A surface that mixes exposed hydrophobic side chains, loop backbone and scattered charges poses a double problem: a binder must cover the nonpolar parts while giving partners to the polar groups that it shields from water. Here such a site, on an Rrf2 family transcriptional regulator from Rhizobium, was paired with an antibody Fv. All structures and changes in binding were computed, not measured.

Target sequence: MSVLLDLGIRLLVLAAARAPDKVTIRETAASCAASHAHLAKAANRLVKGGFLCSLRGRRGGLKLALPPEAIDLGAVVQSLLGSQPACHVRDEVLVGWRRVQDEAASAYVRHLAKMTLSDIL

Starting Fv: VH: EVQLVESGAEVKKPGSSVKVSCKASGGTFSTAGISWVRQAPGQGLEWMGRIVRSRGTARYAQKFQGRVTITADESTSTAYMELSSLRSEDTAVYYCARMRLLGGGQLRMYWGQGTTVTVSS VL: QSALTQPASVSGSLGQSVTISCTGTSSDVEDYMPVSWYQQHPGKAPNLMIYDTNRQSGVSNRFSGSKSGNTASLTISGLQAEDEADYYCSSWDDDSDLVFGGGTKLTVL

The predicted pose of the binder on its target:
Amino acid sequence: MSVLLDLGIRLLVLAAARAPDKVTIRETAASCAASHAHLAKAANRLVKGGFLCSLRGRRGGLKLALPPEAIDLGAVVQSLLGSQPACHVRDEVLVGWRRVQDEAASAYVRHLAKMTLSDIL
Amino acid sequence: EVQLVESGAEVKKPGSSVKVSCKASGGTFSTAGISWVRQAPGQGLEWMGRIVRSRGTARYAQKFQGRVTITADESTSTAYMELSSLRSEDTAVYYCARMRLLGGGQLRMYWGQGTTVTVSS
Amino acid sequence: QSALTQPASVSGSLGQSVTISCTGTSSDVEDYMPVSWYQQHPGKAPNLMIYDTNRQSGVSNRFSGSKSGNTASLTISGLQAEDEADYYCSSWDDDSDLVFGGGTKLTVL
């Protein structure tokens, strides 16, 4: 399981728990002894995906963009992992392996798409 | 493809109640997050409330608190909105709606076809 | 409760551009409000066009959303007759209530 996935899910769960108050990367990193850099990357992907809103200004922070029951877990995971089959033909030896991995990743995302953030709160 | 299908039009007397159903079909779709929105003739959209996860818990707009009850039956994927103590100004089209955030800034919206409720003596 | 203010009506000629504004009544400097834009033709349910500033799949590139401060804007370029409709903005407030603007009627001249 990706570190980025765990940190991103943690951000979402904490944002839901702290609503209507904001959560910060600093507070989250301190609570789980995580790299600020990894947590910032997860946050950025979730903001670009539309799952979190980022506050500018003196007291920056993060909030859920929508209620938890509107946030698709499959979409969250896809945004955090970002992996898609690449059209790279550099390694013909592994083509079959990569195809099977992509199929497994797709099945994983499809399973989670049956659920929302509210299902894990 | 997900569809929301509402119950048929109703004519009601003042002081009575109406219960509108909204059945979700297609895909893996729970009733969590289904909202009810009404629109009186020639007027704007007015949010009434939504289902929040956790055993049919609902959140209501202040205007309707005490008169509206929003429930769900997950075994049939059906949400219900009941409005009591009807008045002539409750004459409107009642929509159910659901949103699902897909990531990448894409928000999928599902609307029922609308249920006309007419309150007249 | 927050409110969203829209002009009651706007008009434009075929081929021109119009902009519809949506302004929140709260002036909190920590406003994170992603605003959605809906188009509604008579007798039909609203259709989501823009979420925050993102045009939704299947929506013409003539529609664009922007925001600045406490105001979101919907711009429709190259006006066509079928753009004549009611337009609503919406957002979630801090109490997780869904708020709609009063709506704007677009007339295409």

Numbering runs sequentially along each chain and follows no antibody scheme. Binder residues are marked heavy or light; all others belong to the target.

The first step was light P34→K, at a CDR-L1 proline that rested against target C53. With this replacement, the binder was predicted to bind more tightly, and the lysine was kept. It hydrogen-bonded to the backbone of V47 and lay against G50, C53 and A65. Its length probably let it cover more surface while bringing its amine to a backbone carbonyl.

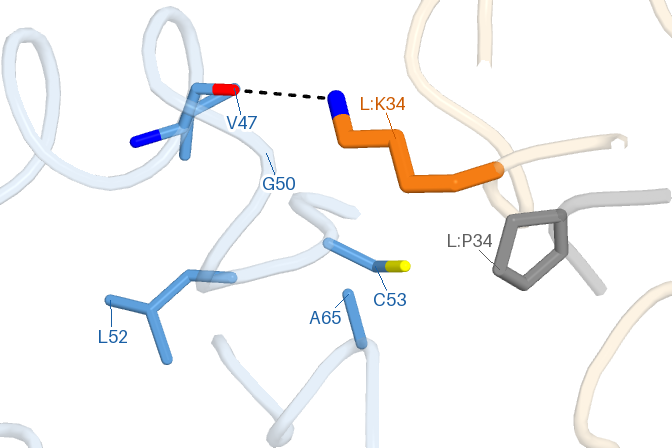
Light P34→K, with the old side chain in gray, the new one in orange and target V47, G50, C53 and A65 in blue. The close-ups each come from a single predicted structure, whose polar contacts are dashed; the text counts only contacts that most of the models share.

Light D95→S changed a CDR-L3 aspartate that only grazed target P20. The variant was expected to bind more tightly than the best design so far, and took its place. The serine met L64, while light Y32 gained contact with C53 and S54, and light D94 with P20. A small neutral residue may have let these loops settle closer.

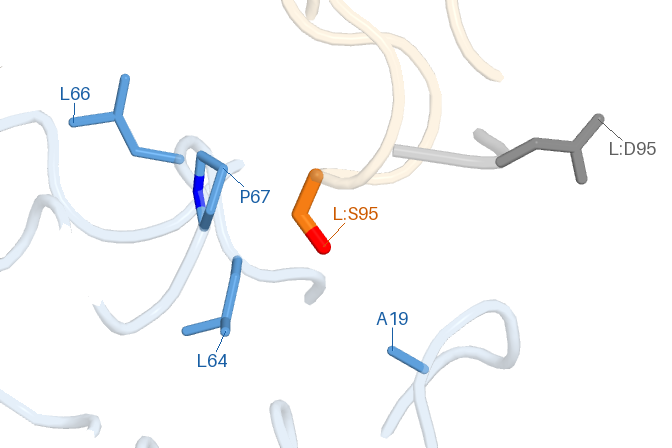
Light D95→S near target A19, L64, L66 and P67, with the old binder superposed on the new pose.

Heavy M99→D, L101→N and L102→F were made together in CDR-H3. Heavy M99 had made only marginal contacts, and heavy L102 had leaned on target D72. Heavy L101 had covered G50, F51 and L66, with backbone hydrogen bonds to A70 and D72. Much weaker binding was computed, and the set was dropped. No reliable pose emerged. A polar asparagine plausibly suited the hydrophobic patch poorly, but no single replacement could be blamed.

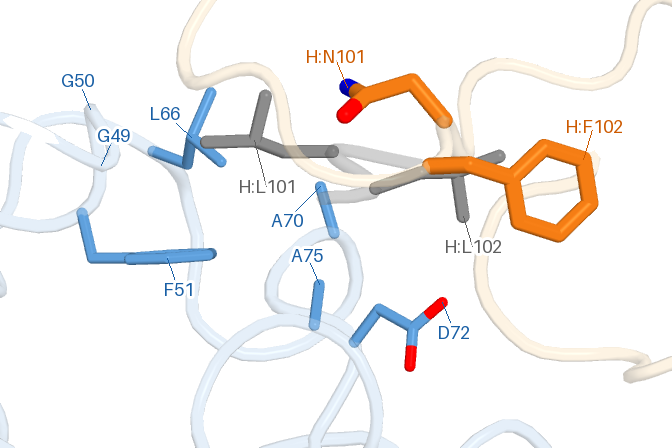
Heavy L101→N and L102→F with target G50, F51, L66, A70 and D72.

Light W92→E replaced the CDR-L3 tryptophan lying across target L66 and P67. The modelled association deteriorated sharply, so the tryptophan stayed. Glutamate reached L66 but not P67, and both heavy L101 and light Y51 lost contact with G50. A carboxylate was probably a poor substitute for a broad ring on this nonpolar surface.

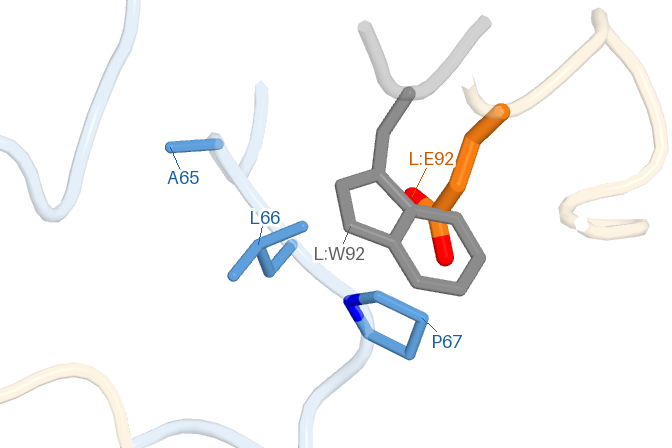
Light W92→E beside target A65, L66 and P67.

Light D31→E lengthened a CDR-L1 side chain that skimmed target S54, L55 and R56. In the model, the binder appeared to bind about as tightly, and the replacement was not adopted. Glutamate merely brushed L55, suggesting that an extra methylene mattered little at this edge.

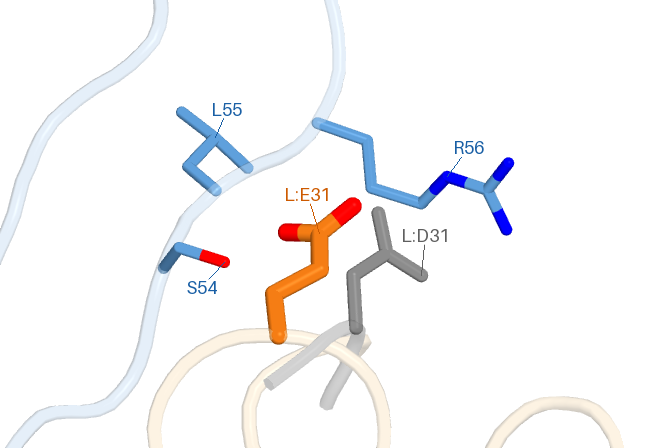
Light D31→E beside target S54, L55 and R56.

The next step combined heavy A32→R with light D31→G and K34→L. The CDR-H1 alanine had touched target E69, the aspartate was peripheral, and the lysine had bonded to the V47 backbone. The variant was expected to bind far more weakly and was discarded. Arginine formed a salt bridge with D119, while leucine retained C53 and A65 but lost G50 and the V47 bond. That loss was a plausible cause, though it was not isolated.

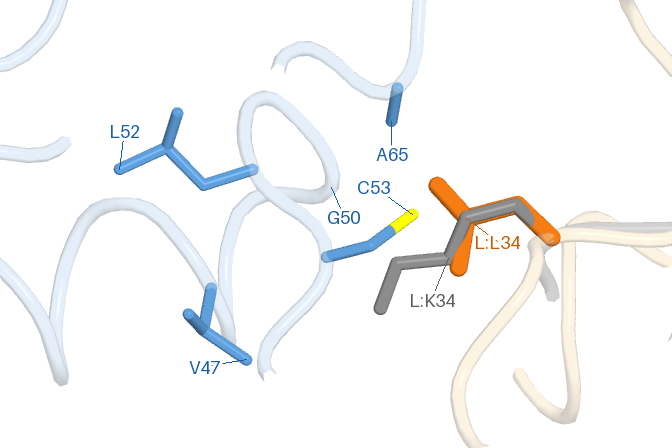
Light K34→L with target V47, G50, C53 and A65.

Heavy R100→A truncated a CDR-H3 arginine that formed a salt bridge with target D72 and hydrogen bonds to the backbone of A113 and M115. The calculation gave much weaker binding, and arginine was retained. Alanine scarcely reached A70 and D72, and heavy L102 also lost D72. Removing both the polar links and the side chain's bulk probably accounted for the cost.

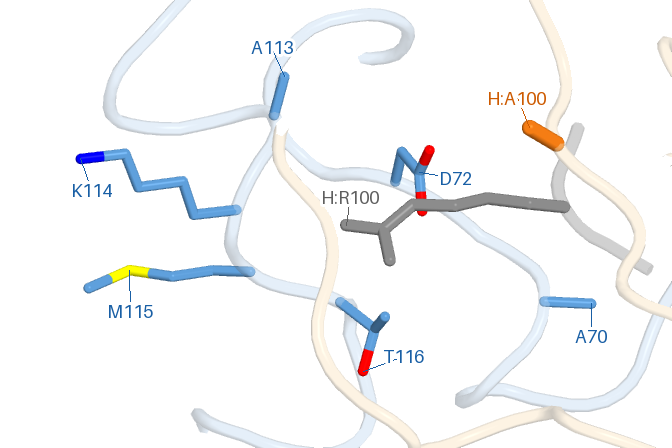
Heavy R100→A with target A70, D72, A113 and M115.

Heavy L101→I exchanged the leucine on target G50, F51 and L66 for its isomer. The predicted association deteriorated, and leucine stayed. Isoleucine covered the same residues, but its backbone bond to D72 was absent, as was the bond from heavy R100 to M115. Branching nearer the backbone may have disturbed the seating of the loop.

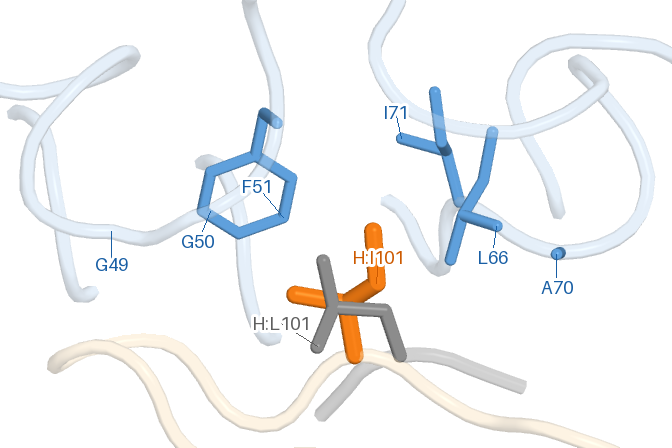
Heavy L101→I with target G50, F51, L66 and A70.

Light Y32→M, D94→I and S95→F followed. The tyrosine had spanned target C53, S54, L55 and K63, the aspartate had touched P20 and paired with K63, and the serine had met L64. With these replacements, the binder was predicted to bind about as tightly, and none was carried forward. Methionine made only faint contacts, isoleucine lay against K63, and phenylalanine rested on P20. New nonpolar contacts may have offset the lost ring and salt bridge.

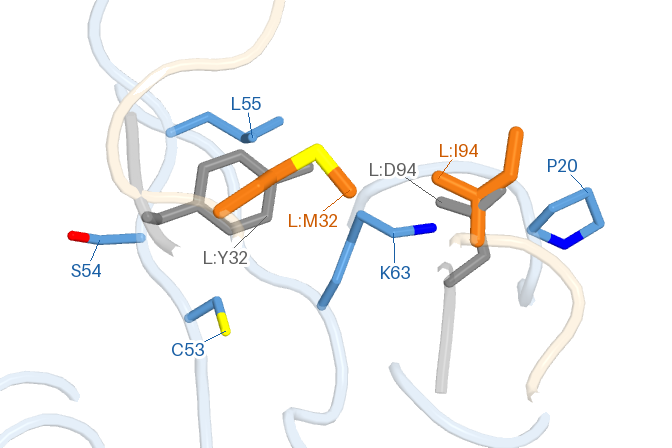
Light Y32→M and D94→I with target P20, C53, S54, L55 and K63.

Heavy A32→R, V52→N and L101→F altered an alanine touching target E69, a CDR-H2 valine just within its reach, and the leucine on G50, F51 and L66. The variant was expected to bind far more weakly than the best design so far and was set aside. Phenylalanine extended to G49 but lacked the backbone bond to D72, and light Y51 lost its bond to G50. The other new residues hardly engaged. The ring may have crowded the patch, although its effect was not separated from theirs.

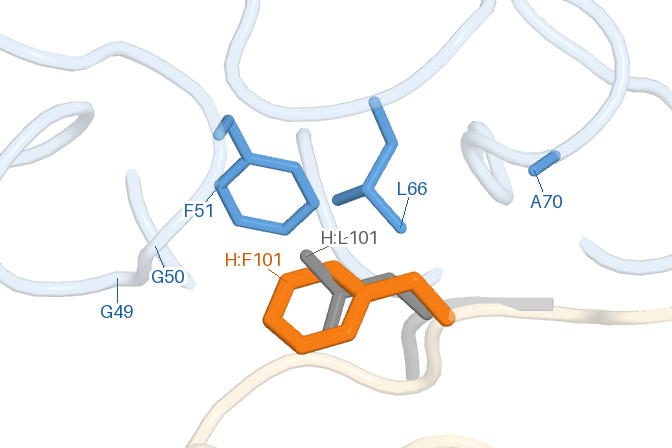
Heavy L101→F with target G49, G50, F51, L66 and A70.

Light Y32→A removed the ring spanning target C53, S54, L55 and K63. Computed binding was much weaker, so tyrosine remained. Alanine kept only L55, and light D94 and S95 lost P20 and L64, respectively. Since methionine had been tolerated in combination, bulk perhaps mattered more than tyrosine itself.

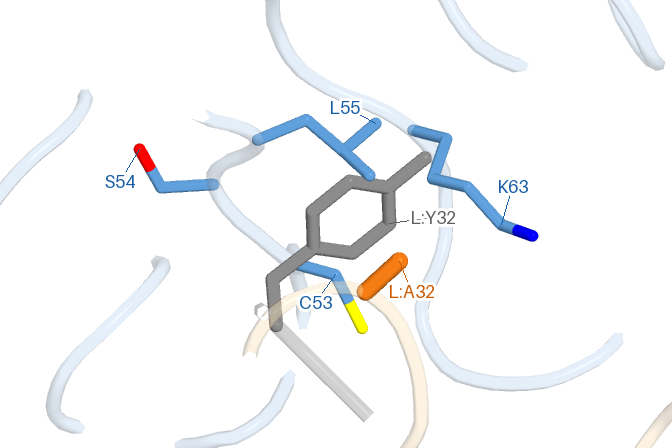
Light Y32→A with target C53, S54, L55 and K63.

Heavy G33→D and G105→I were joined with light Y32→F. The glycines had lain at the fringe of target E69 and G49, respectively, and the tyrosine across C53 to L55 and K63. The modelled association seemed to hold, and the best design so far was unchanged. Aspartate met E69, isoleucine met G49, and phenylalanine kept only K63. Heavy R53 gained bonds to E69 and D119, so heavy-chain gains may have balanced light-chain losses.

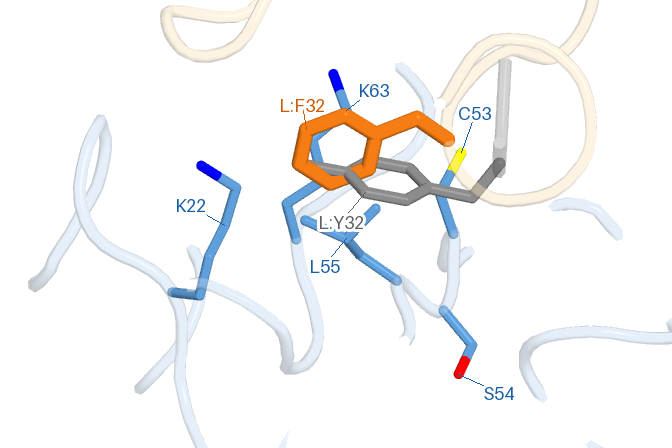
Light Y32→F with target K22, C53, S54, L55 and K63.

Heavy A32→P, R53→H and M99→A all lay near target E69, which the alanine touched and the other two only brushed. The binder was predicted to bind more tightly, and all three were carried forward. The CDR-H2 histidine hydrogen-bonded to E69 through its backbone and rested on S118, while the proline and new alanine made little contact. The light W92 backbone gained a bond to K63 and light S96 reached P67, although light S95 left L64. The loops probably shifted to a better fit, with no one replacement shown to be responsible.

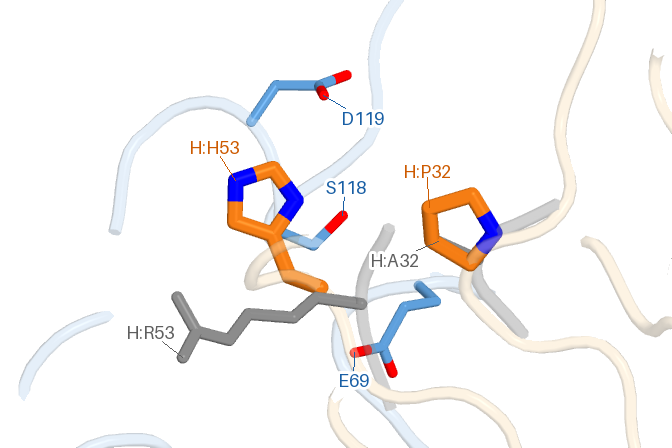
Heavy R53→H and A32→P with target E69, S118 and D119.

Heavy P32→R and R100→L were then combined with light D31→I. Of the old residues, only the arginine was firmly engaged, with target D72, A113 and M115. The variant was expected to bind about as tightly and was not adopted. Leucine lay against A70 and D72, heavy R32 paired with D119, and light I31 grazed K63. Heavy R98 and L101 also gained hydrogen bonds. These additions, with leucine's greater bulk than alanine, may have compensated for the arginine's polar links.

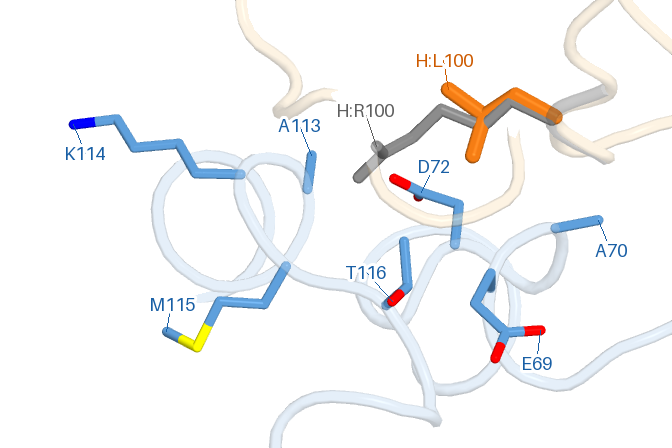
Heavy R100→L with target A70, D72, A113 and M115.

Light S95→D restored the starting residue where serine now only skirted target P20. Essentially unaltered binding was computed, and serine was kept. Aspartate was equally remote from P20. The earlier advantage of serine may have depended on the L64 contact, which had since disappeared.

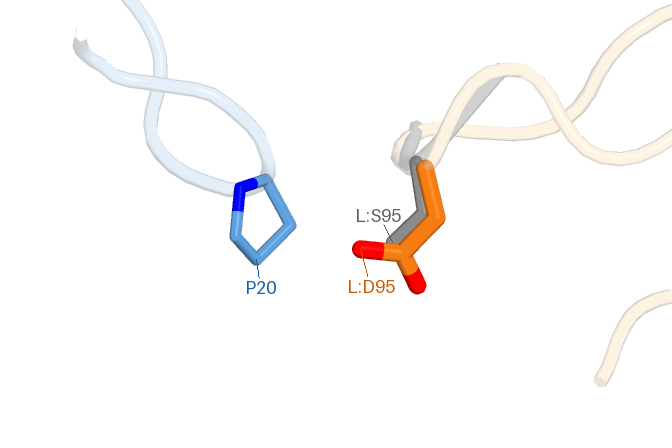
Light S95→D near target P20.

The best design overall carried light P34→K and D95→S with heavy A32→P, R53→H and M99→A. It was predicted to bind far more tightly than the start, with a confidently modelled interface.

Final Fv: VH: EVQLVESGAEVKKPGSSVKVSCKASGGTFSTPGISWVRQAPGQGLEWMGRIVHSRGTARYAQKFQGRVTITADESTSTAYMELSSLRSEDTAVYYCARARLLGGGQLRMYWGQGTTVTVSS VL: QSALTQPASVSGSLGQSVTISCTGTSSDVEDYMKVSWYQQHPGKAPNLMIYDTNRQSGVSNRFSGSKSGNTASLTISGLQAEDEADYYCSSWDDSSDLVFGGGTKLTVL

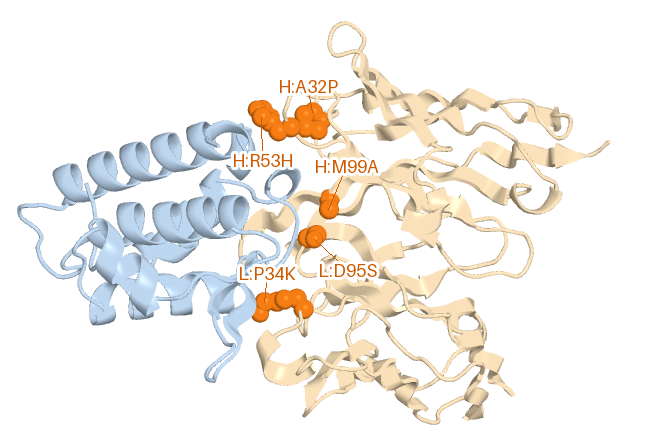
The final complex, with the target in pale blue, the binder in pale orange and side chains that differ from the start as orange spheres.

Taken together, the predictions favored close nonpolar cover of target G50, F51, L66 and P67, supplied by leucine at heavy 101 and tryptophan at light 92. Around this patch they favored long basic side chains that reached target backbone: lysine at light 34 for V47, and arginine at heavy 100 for A113 and M115 as well as the charge of D72. Leucine was tolerated at heavy 100, but was tried only alongside other replacements. Light 32 appeared to need a large side chain, and heavy P32, H53 and A99 were favored as a set, while light 31 and, in the final setting, light 95 seemed permissive. The predictions argued against an acid at light 92, truncation of heavy 100 or light 32 to alanine, and reshaping the leucine at heavy 101, even to its isomer.